How can a small helical protein cover a surface where greasy side chains lie among charged ones? Burying nonpolar groups is generally favorable, but burying a charge without a partner is costly. This mostly helical site on an Rrf2 family transcriptional regulator poses that problem for a 74-residue minibinder.

Target sequence: MMPLSHRSLLAVAAVVDIALHARPSPVAAKFLAARHDLPPRHLETMLQALVRAGILKGVRGPRGGYELARERRRITAGDIARAAMQETSDETTPLPQSRLIDEVVGPALRRATDAFLGELDSVTVEDLCRQSEQKSVFGEIAQRADFTI

Starting binder: DHSEDADEREERRRRAERVRQIFAEAFGELEEEFEEAEENGEEFSEEDMEAIEQVFEEIQAQFEFFMILLAALQ

Co-folded model of the target and the binder:
Amino acid sequence: MMPLSHRSLLAVAAVVDIALHARPSPVAAKFLAARHDLPPRHLETMLQALVRAGILKGVRGPRGGYELARERRRITAGDIARAAMQETSDETTPLPQSRLIDEVVGPALRRATDAFLGELDSVTVEDLCRQSEQKSVFGEIAQRADFTI
Amino acid sequence: DHSEDADEREERRRRAERVRQIFAEAFGELEEEFEEAEENGEEFSEEDMEAIEQVFEEIQAQFEFFMILLAALQ
Repeated sequence: MMPLSHRSLLAVAAVVDIALHARPSPVAAKFLAARHDLPPRHLETMLQALVRAGILKGVRGPRGGYELARERRRITAGDIARAAMQETSDETTPLPQSRLIDEVVGPALRRATDAFLGELDSVTVEDLCRQSEQKSVFGEIAQRADFTI
Repeated sequence: DHSEDADEREERRRRAERVRQIFAEAFGELEEEFEEAEENGEEFSEEDMEAIEQVFEEIQAQFEFFMILLAALQ
């Protein structure tokens, strides 16, 4: 299981890559996998999650692939992180029930998560694309996401 | 021209500080509850401690993700 931080970074890198490279044609999943040196199975699961979240859309055919489902400025890093978290929660075992977890630990985690997502909502794909004009932002993000323990 | 870059850098610095504060508040609340429980003589099971540790790791992972993203924007 990839840690949430790695899934979220990979998802952001994939969306930014698609935003930068889909202009005449959608970006095929194999180009994303090759460009970022990623396992294809892991990438496909993530791309499907991003499609379910309305961030990407798939295009069929020999020139098919993925493109943004919304304008760059209407997609936030928070939107992307939420999509990645939804996949992780499907795989996560529920915490044991206890008063400490229900009344202290769980609420603290929820407050931190909501606050992080709130800050991420101020960062758009447009912002990330603008900042990537020199060194590729997706390159740095992908390297961090590909971090192996 | 460079004044716009300075404004963007300052906003990113402010975001990083807000995220640090969120992290500090979450840990501070948990620490206060642990201190209060110890003062009351409460004992936590190994299962409770493992769940707490998992939550700390999750909060730290979220913080790490945000800080890496902000660093990439600089």

Every structure, gain, loss and tie described here is a computational estimate, not a measurement. Each variant is compared with the parent sequence, the best design up to that point.

## Variant 1

Say we engineer Ile52→Glu into the binder. Gain, loss, or no real change in predicted binding?

Prediction: Loss. Ile52, in the binder's second helix, rests against target Leu100. The variant has no reliable pose, but a charge probably suits that nonpolar neighbor poorly. Ile52 stays.

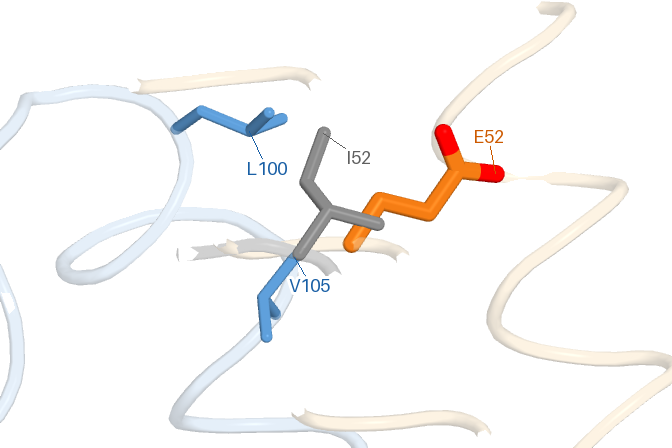
Ile52→Glu, with the old side chain gray, the new one orange, and target Leu100 and Val105 blue. Only one of the repeated predictions is pictured each time, with dashes for its possible hydrogen bonds; the description keeps to bonds found in a majority of the models.

## Variant 2

Is the Arg18→His variant predicted to be the better binder?

Prediction: No, comparable. Arg18, in the first helix, forms a salt bridge with target Glu119. Histidine is shorter and mostly neutral, so the bridge may be dispensable, though the new side chain's placement is uncertain. Arg18 is kept.

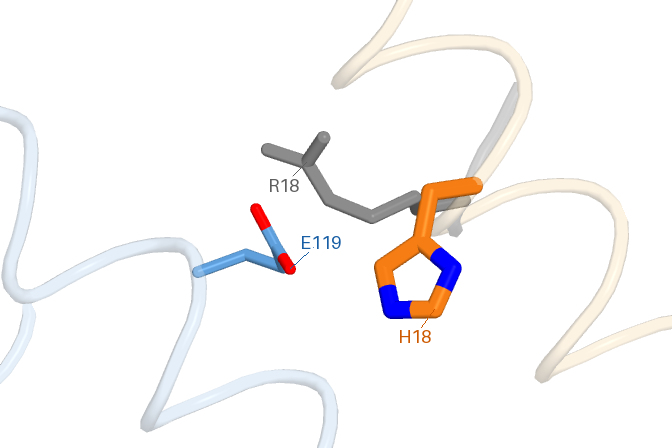
Arg18→His beside target Glu119.

## Variant 3

What happens to modelled affinity when Ala26→Pro is introduced?

Prediction: It holds steady. Ala26, in the first helix, only grazes target Ala108 and Ala112. Proline packs against both, but binder Leu30 loses contact with target Val105. Proline tends to distort helices, which may offset the closer fit. The edit is dropped.

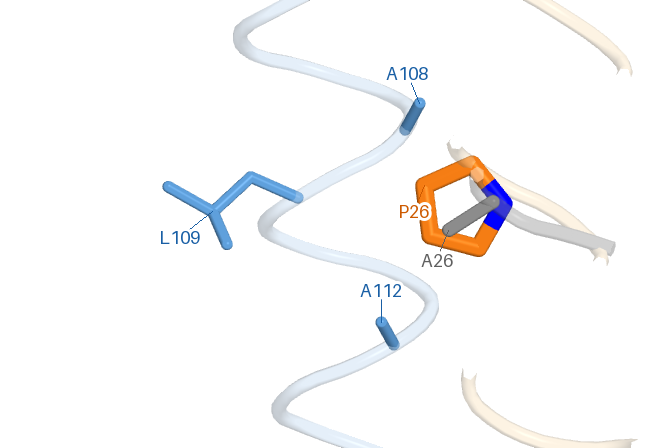
Ala26→Pro with target Ala108, Leu109 and Ala112.

## Variant 4

Does Ile59→Phe raise predicted binding?

Prediction: It doesn't; computed binding is flat. Ile59, in the second helix, lies against target Leu109. Phenylalanine keeps the position nonpolar, which may explain the tie, but the ring cannot be placed with confidence. Ile59 remains.

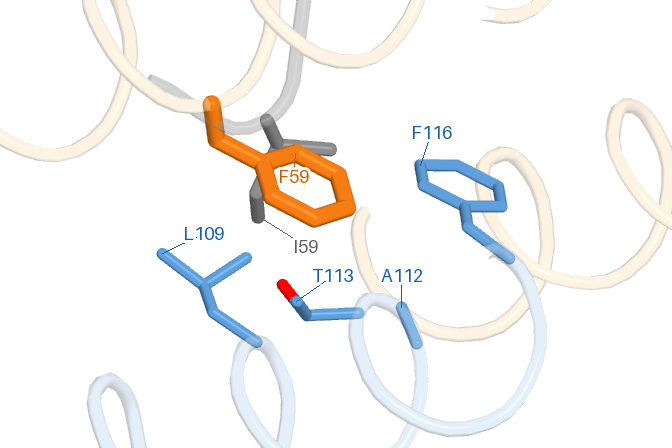
Ile59→Phe among target Leu109, Ala112, Thr113 and Phe116.

## Variant 5

Suppose we make Ala26→Gly. Is the expected result a gain, a loss, or no real change?

Prediction: No real change. The variant's geometry is uncertain, but alanine's methyl group scarcely reaches target Ala108 and Ala112, so there is probably little to lose. The parent sequence stands.

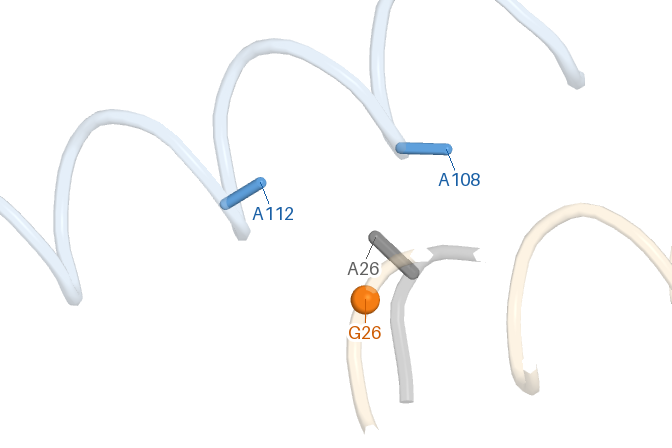
Ala26→Gly opposite target Ala108 and Ala112.

## Variant 6

Is Asp48→Glu predicted to make a better binder?

Prediction: Yes, better. Asp48, in the second helix, hydrogen-bonds to target Ser98. Glutamate keeps that bond and also packs against the serine. Its extra methylene plausibly allows a closer fit with the same charge. Glu48 joins the parent sequence.

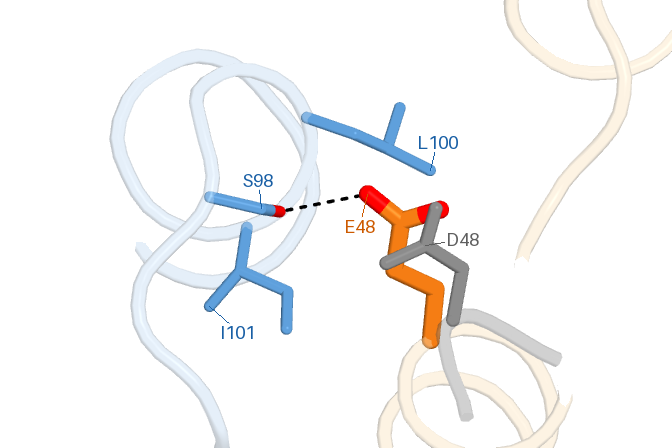
Asp48→Glu near target Ser98, Leu100 and Ile101.

## Variant 7

What happens to computed affinity with Glu47→Tyr/Gln62→Ser?

Prediction: It falls. In the parent's second helix, Glu47 touches target Pro96, while Gln62 hydrogen-bonds to target Thr113 and packs against it and Phe116. Serine may be too short to do the same, but with paired edits and no dependable pose, neither can be singled out. Both are discarded.

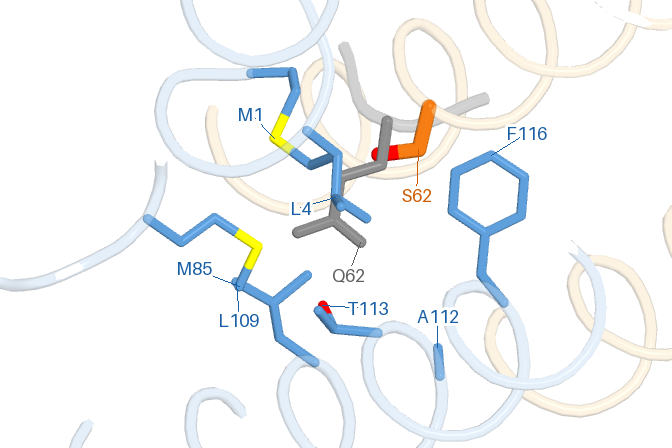
Gln62→Ser with nearby target residues, including Thr113 and Phe116.

## Variant 8

Does Asp1→Ser/Val19→Ala raise predicted binding?

Prediction: It does. Position 1, at the binder's tip, has no lasting target contact in either form. In the first helix, Val19 leans on target Glu119, whereas Ala19 just brushes target Phe116. Binder Phe63 now packs against Phe116, perhaps because alanine leaves room, although neither edit is tested alone. Both carry forward.

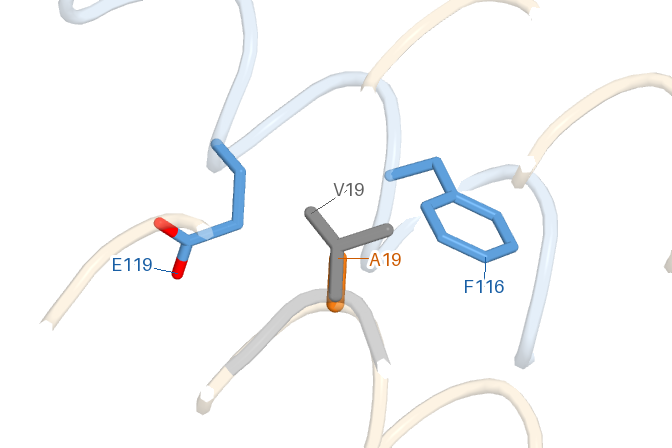
Val19→Ala beside target Phe116 and Glu119.

## Variant 9

Say we introduce Glu29→Asp/Glu33→Asp. Gain, loss, or no real change in modelled binding?

Prediction: Loss. Both first-helix positions keep their contacts: 29 its salt bridge with target Arg111, and 33 its packing against target Val104. The contacts therefore do not explain the result. Aspartate's weaker tendency to form helices is one possible cause. Neither edit is kept.

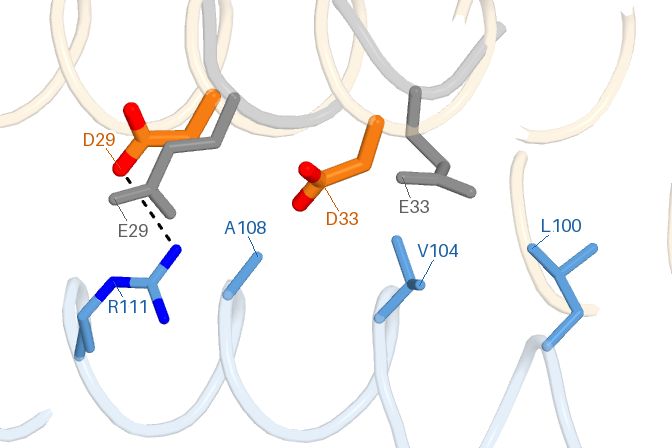
Glu29→Asp/Glu33→Asp with target Leu100, Val104, Ala108 and Arg111.

## Variant 10

Is the Leu69→Ile/Leu73→Tyr variant expected to bind better?

Prediction: No, comparably. Late in the second helix, position 69 trades target Leu128 for Val12 and Leu120. Leu73 packs against target Val123, Asp127 and Leu128, while tyrosine only skims Val123, Asp127 and Gln131. Binder Phe65 gains contact with target Ala81, so gains and losses may cancel. Both leucines stay.

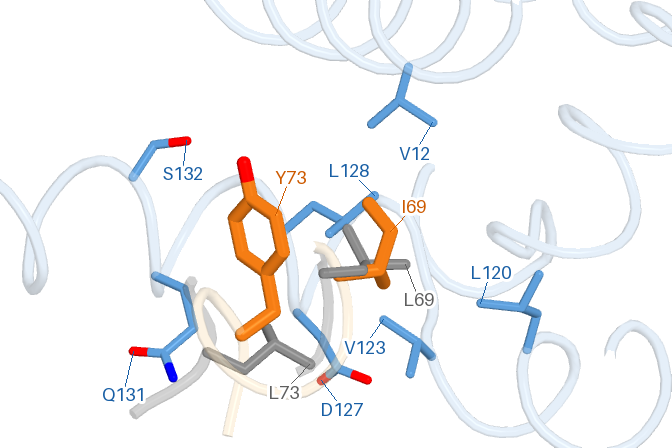
Leu69→Ile/Leu73→Tyr with target residues including Val12, Leu120, Val123 and Leu128.

## Variant 11

What does Glu58→Asp do to predicted affinity?

Prediction: It holds steady. Glu58, in the second helix, lies along target Leu109, which the shorter aspartate hardly reaches. That contact seems to contribute little. The parent sequence keeps Glu58.

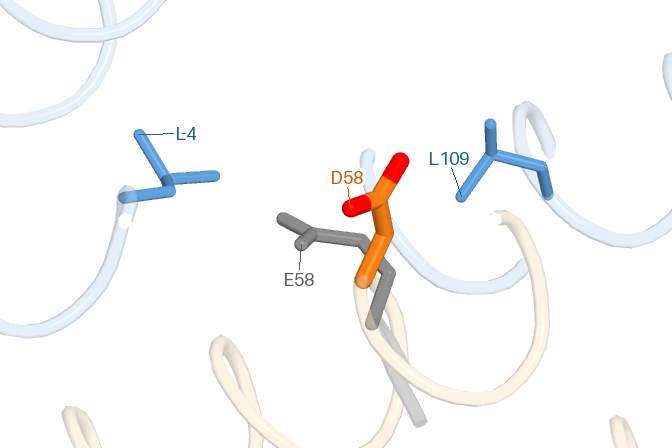
Glu58→Asp near target Leu4 and Leu109.

## Variant 12

Does Arg15→Ser raise computed binding?

Prediction: It does. Arg15, in the first helix, packs against target Ser122 and hydrogen-bonds to its side chain and backbone. Serine bonds to target Glu119 instead. A short side chain gives up less freedom when held in place, which may favor this exchange. Ser15 is adopted.

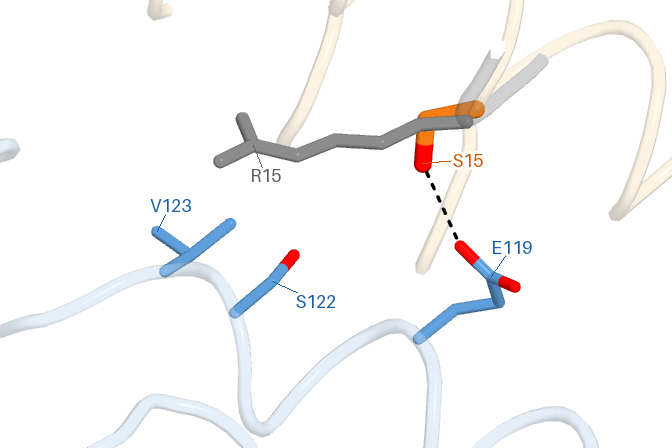
Arg15→Ser with target Glu119, Ser122 and Val123.

## Variant 13

Suppose we put Leu69→Ala into the binder. Gain, loss, or no real change in expected binding?

Prediction: Loss, and a large one. Leu69 sits against target Leu128, and the alanine variant yields no trustworthy pose. Since isoleucine is tolerated here in a paired edit, the position probably needs nonpolar bulk that a methyl group cannot supply. Leu69 stays.

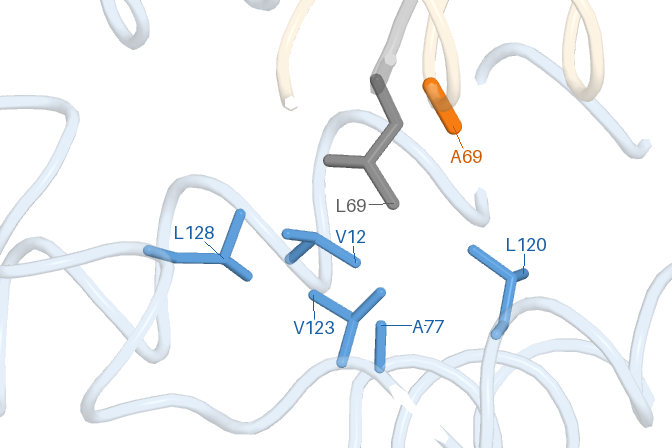
Leu69→Ala among target Val12, Ala77, Leu120, Val123 and Leu128.

## Variant 14

Is Glu33→Ala/Ala72→Phe predicted to give the better binder?

Prediction: Yes, better. Position 33 still touches target Val104, now without a charge. Near the second helix's end, Ala72 contacts target Val137 and Ile141, whereas Phe72 spreads across Leu128, Gln131, Ser132 and Lys135, its backbone hydrogen-bonding to Gln131 and Lys135. Nearby backbone bonds shift: binder Gln74 switches from target Lys135 to Gln131, and binder Leu73 loses its bond to Gln131. The ring's broad surface, the removed charge or both may help. Both edits carry forward.

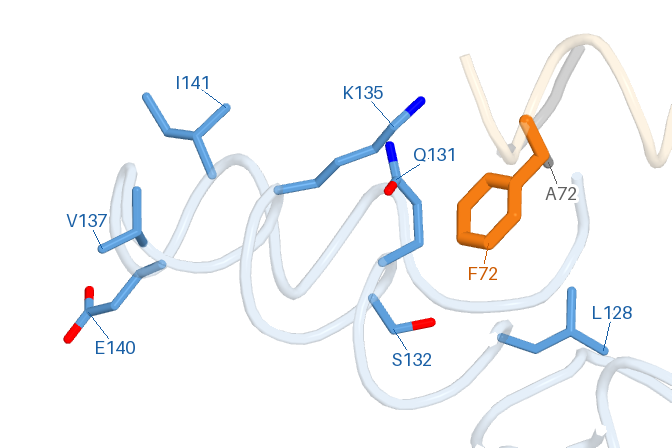
Ala72→Phe with target residues including Leu128, Gln131, Ser132 and Lys135.

## Variant 15

What happens to modelled affinity when Phe44→Tyr/Val55→Ala is introduced?

Prediction: It stays about level. Either ring at loop position 44 covers target Leu100. Val55, in the second helix, meets target Leu95, Val105 and Leu109, while alanine only grazes the latter two. Binder Leu30 and Ile59 also lose contact with target Ala108 and Ala112, respectively. This thinner packing leaves the tie unexplained. Neither edit is retained.

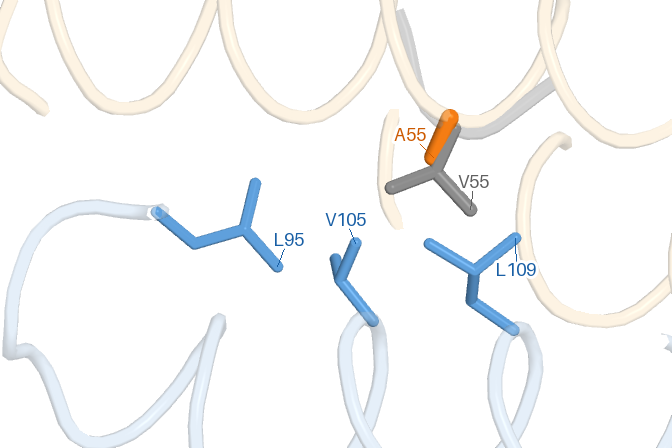
Val55→Ala facing target Leu95, Val105 and Leu109.

## Variant 16

Does Arg13→Gln/Phe66→Ile raise predicted binding?

Prediction: It does. Position 13, in the first helix, makes no stable target contact before or after. In the second helix, Ile66 keeps phenylalanine's contacts with target Glu119 and Leu120 and adds Phe116. The branched side chain may fit better, though removing the charge at 13 could also matter. Both enter the parent sequence.

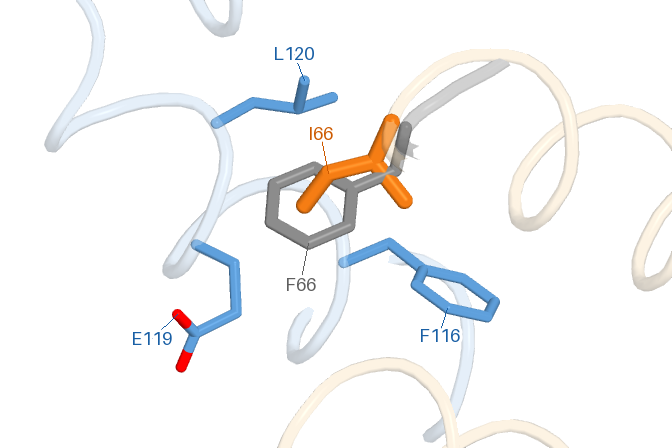
Phe66→Ile against target Phe116, Glu119 and Leu120.

## Variant 17

Say we engineer in His2→Asn/Ala61→Gly. Gain, loss, or no real change in computed binding?

Prediction: No real change. Neither residue at position 2 steadily engages the target. Ala61, in the second helix, rests on target Ser5, which glycine scarcely meets. Binder Glu29 gains contact with target Ala108, while binder Gln74 loses its backbone bond to target Gln131. These shifts may balance, and both edits are dropped.

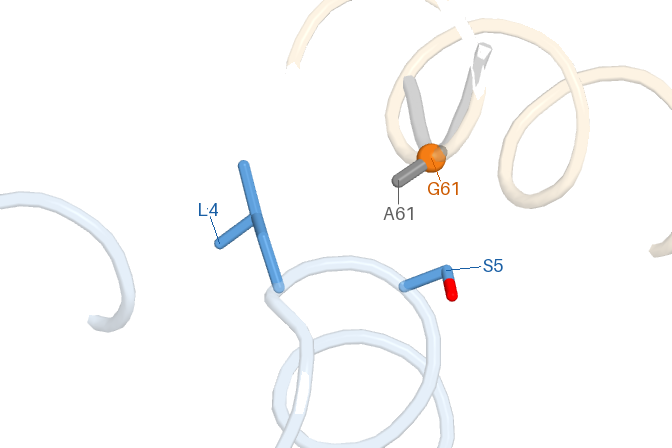
Ala61→Gly beside target Leu4 and Ser5.

## Variant 18

Is the Gln74→Asn variant predicted to bind better?

Prediction: No, comparably. The binder's terminal Gln74 makes a backbone hydrogen bond to target Gln131, while asparagine makes only glancing contact. A bond at a flexible chain end may be worth little. Gln74 stays.

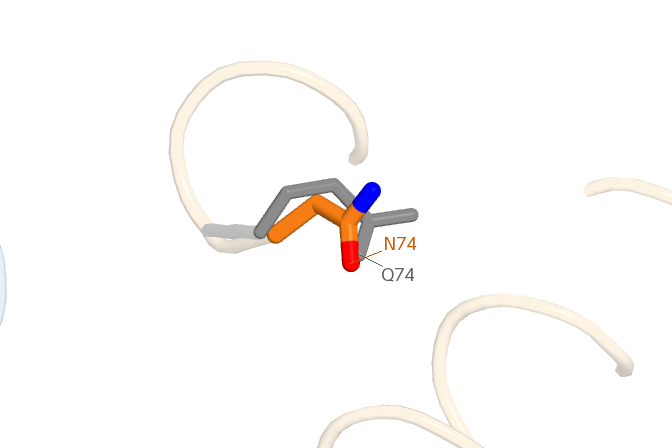
Gln74→Asn, with no target residue close enough to be drawn.

## What this target wants

The best design is variant 16, which is predicted to be a far better binder than the start and has a confidently modelled interface. It carries Asp1→Ser/Arg13→Gln/Arg15→Ser/Val19→Ala/Glu33→Ala/Asp48→Glu/Phe66→Ile/Ala72→Phe.

Final binder: SHSEDADEREERQRSAERARQIFAEAFGELEEAFEEAEENGEEFSEEEMEAIEQVFEEIQAQFEFIMILLAFLQ

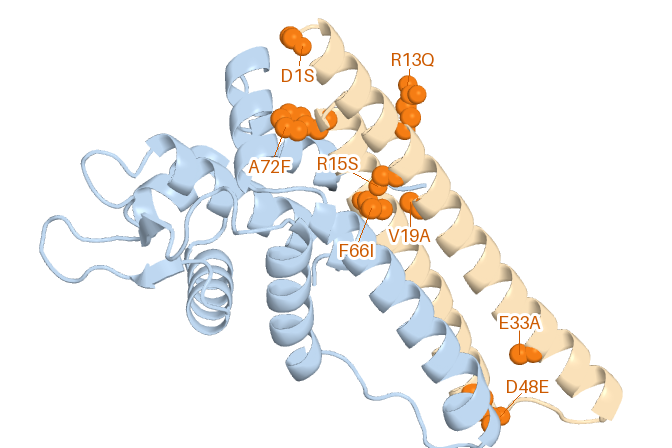
The final complex, with the target pale blue, the binder pale orange, and side chains that differ from the start as orange spheres.

The predictions favor a nonpolar face along the binder's second helix: Ile52 against target Leu100, Ile59 against Leu109, Phe65 against Leu9, Val12 and Leu120, and a bulky aliphatic residue at 69 near Leu128. They also favor Ile66 beside target Phe116, an aromatic ring at 72, and alanines at 19 and 33, though each is supported only as part of a paired edit.

Around that face, they favor polar side chains of suitable reach. The clearest cases are binder Glu48 with target Ser98 and binder Ser15 with target Glu119. The modelled interface also retains the bond from binder Gln62 to target Thr113, and salt bridges from binder Glu8, Arg18 and Glu29 to target Arg130, Glu119 and Arg111, respectively.

The predictions argue most strongly against shrinking position 69 to alanine. They also disfavor glutamate at 52, paired aspartates at 29 and 33, and tyrosine at 47 combined with serine at 62.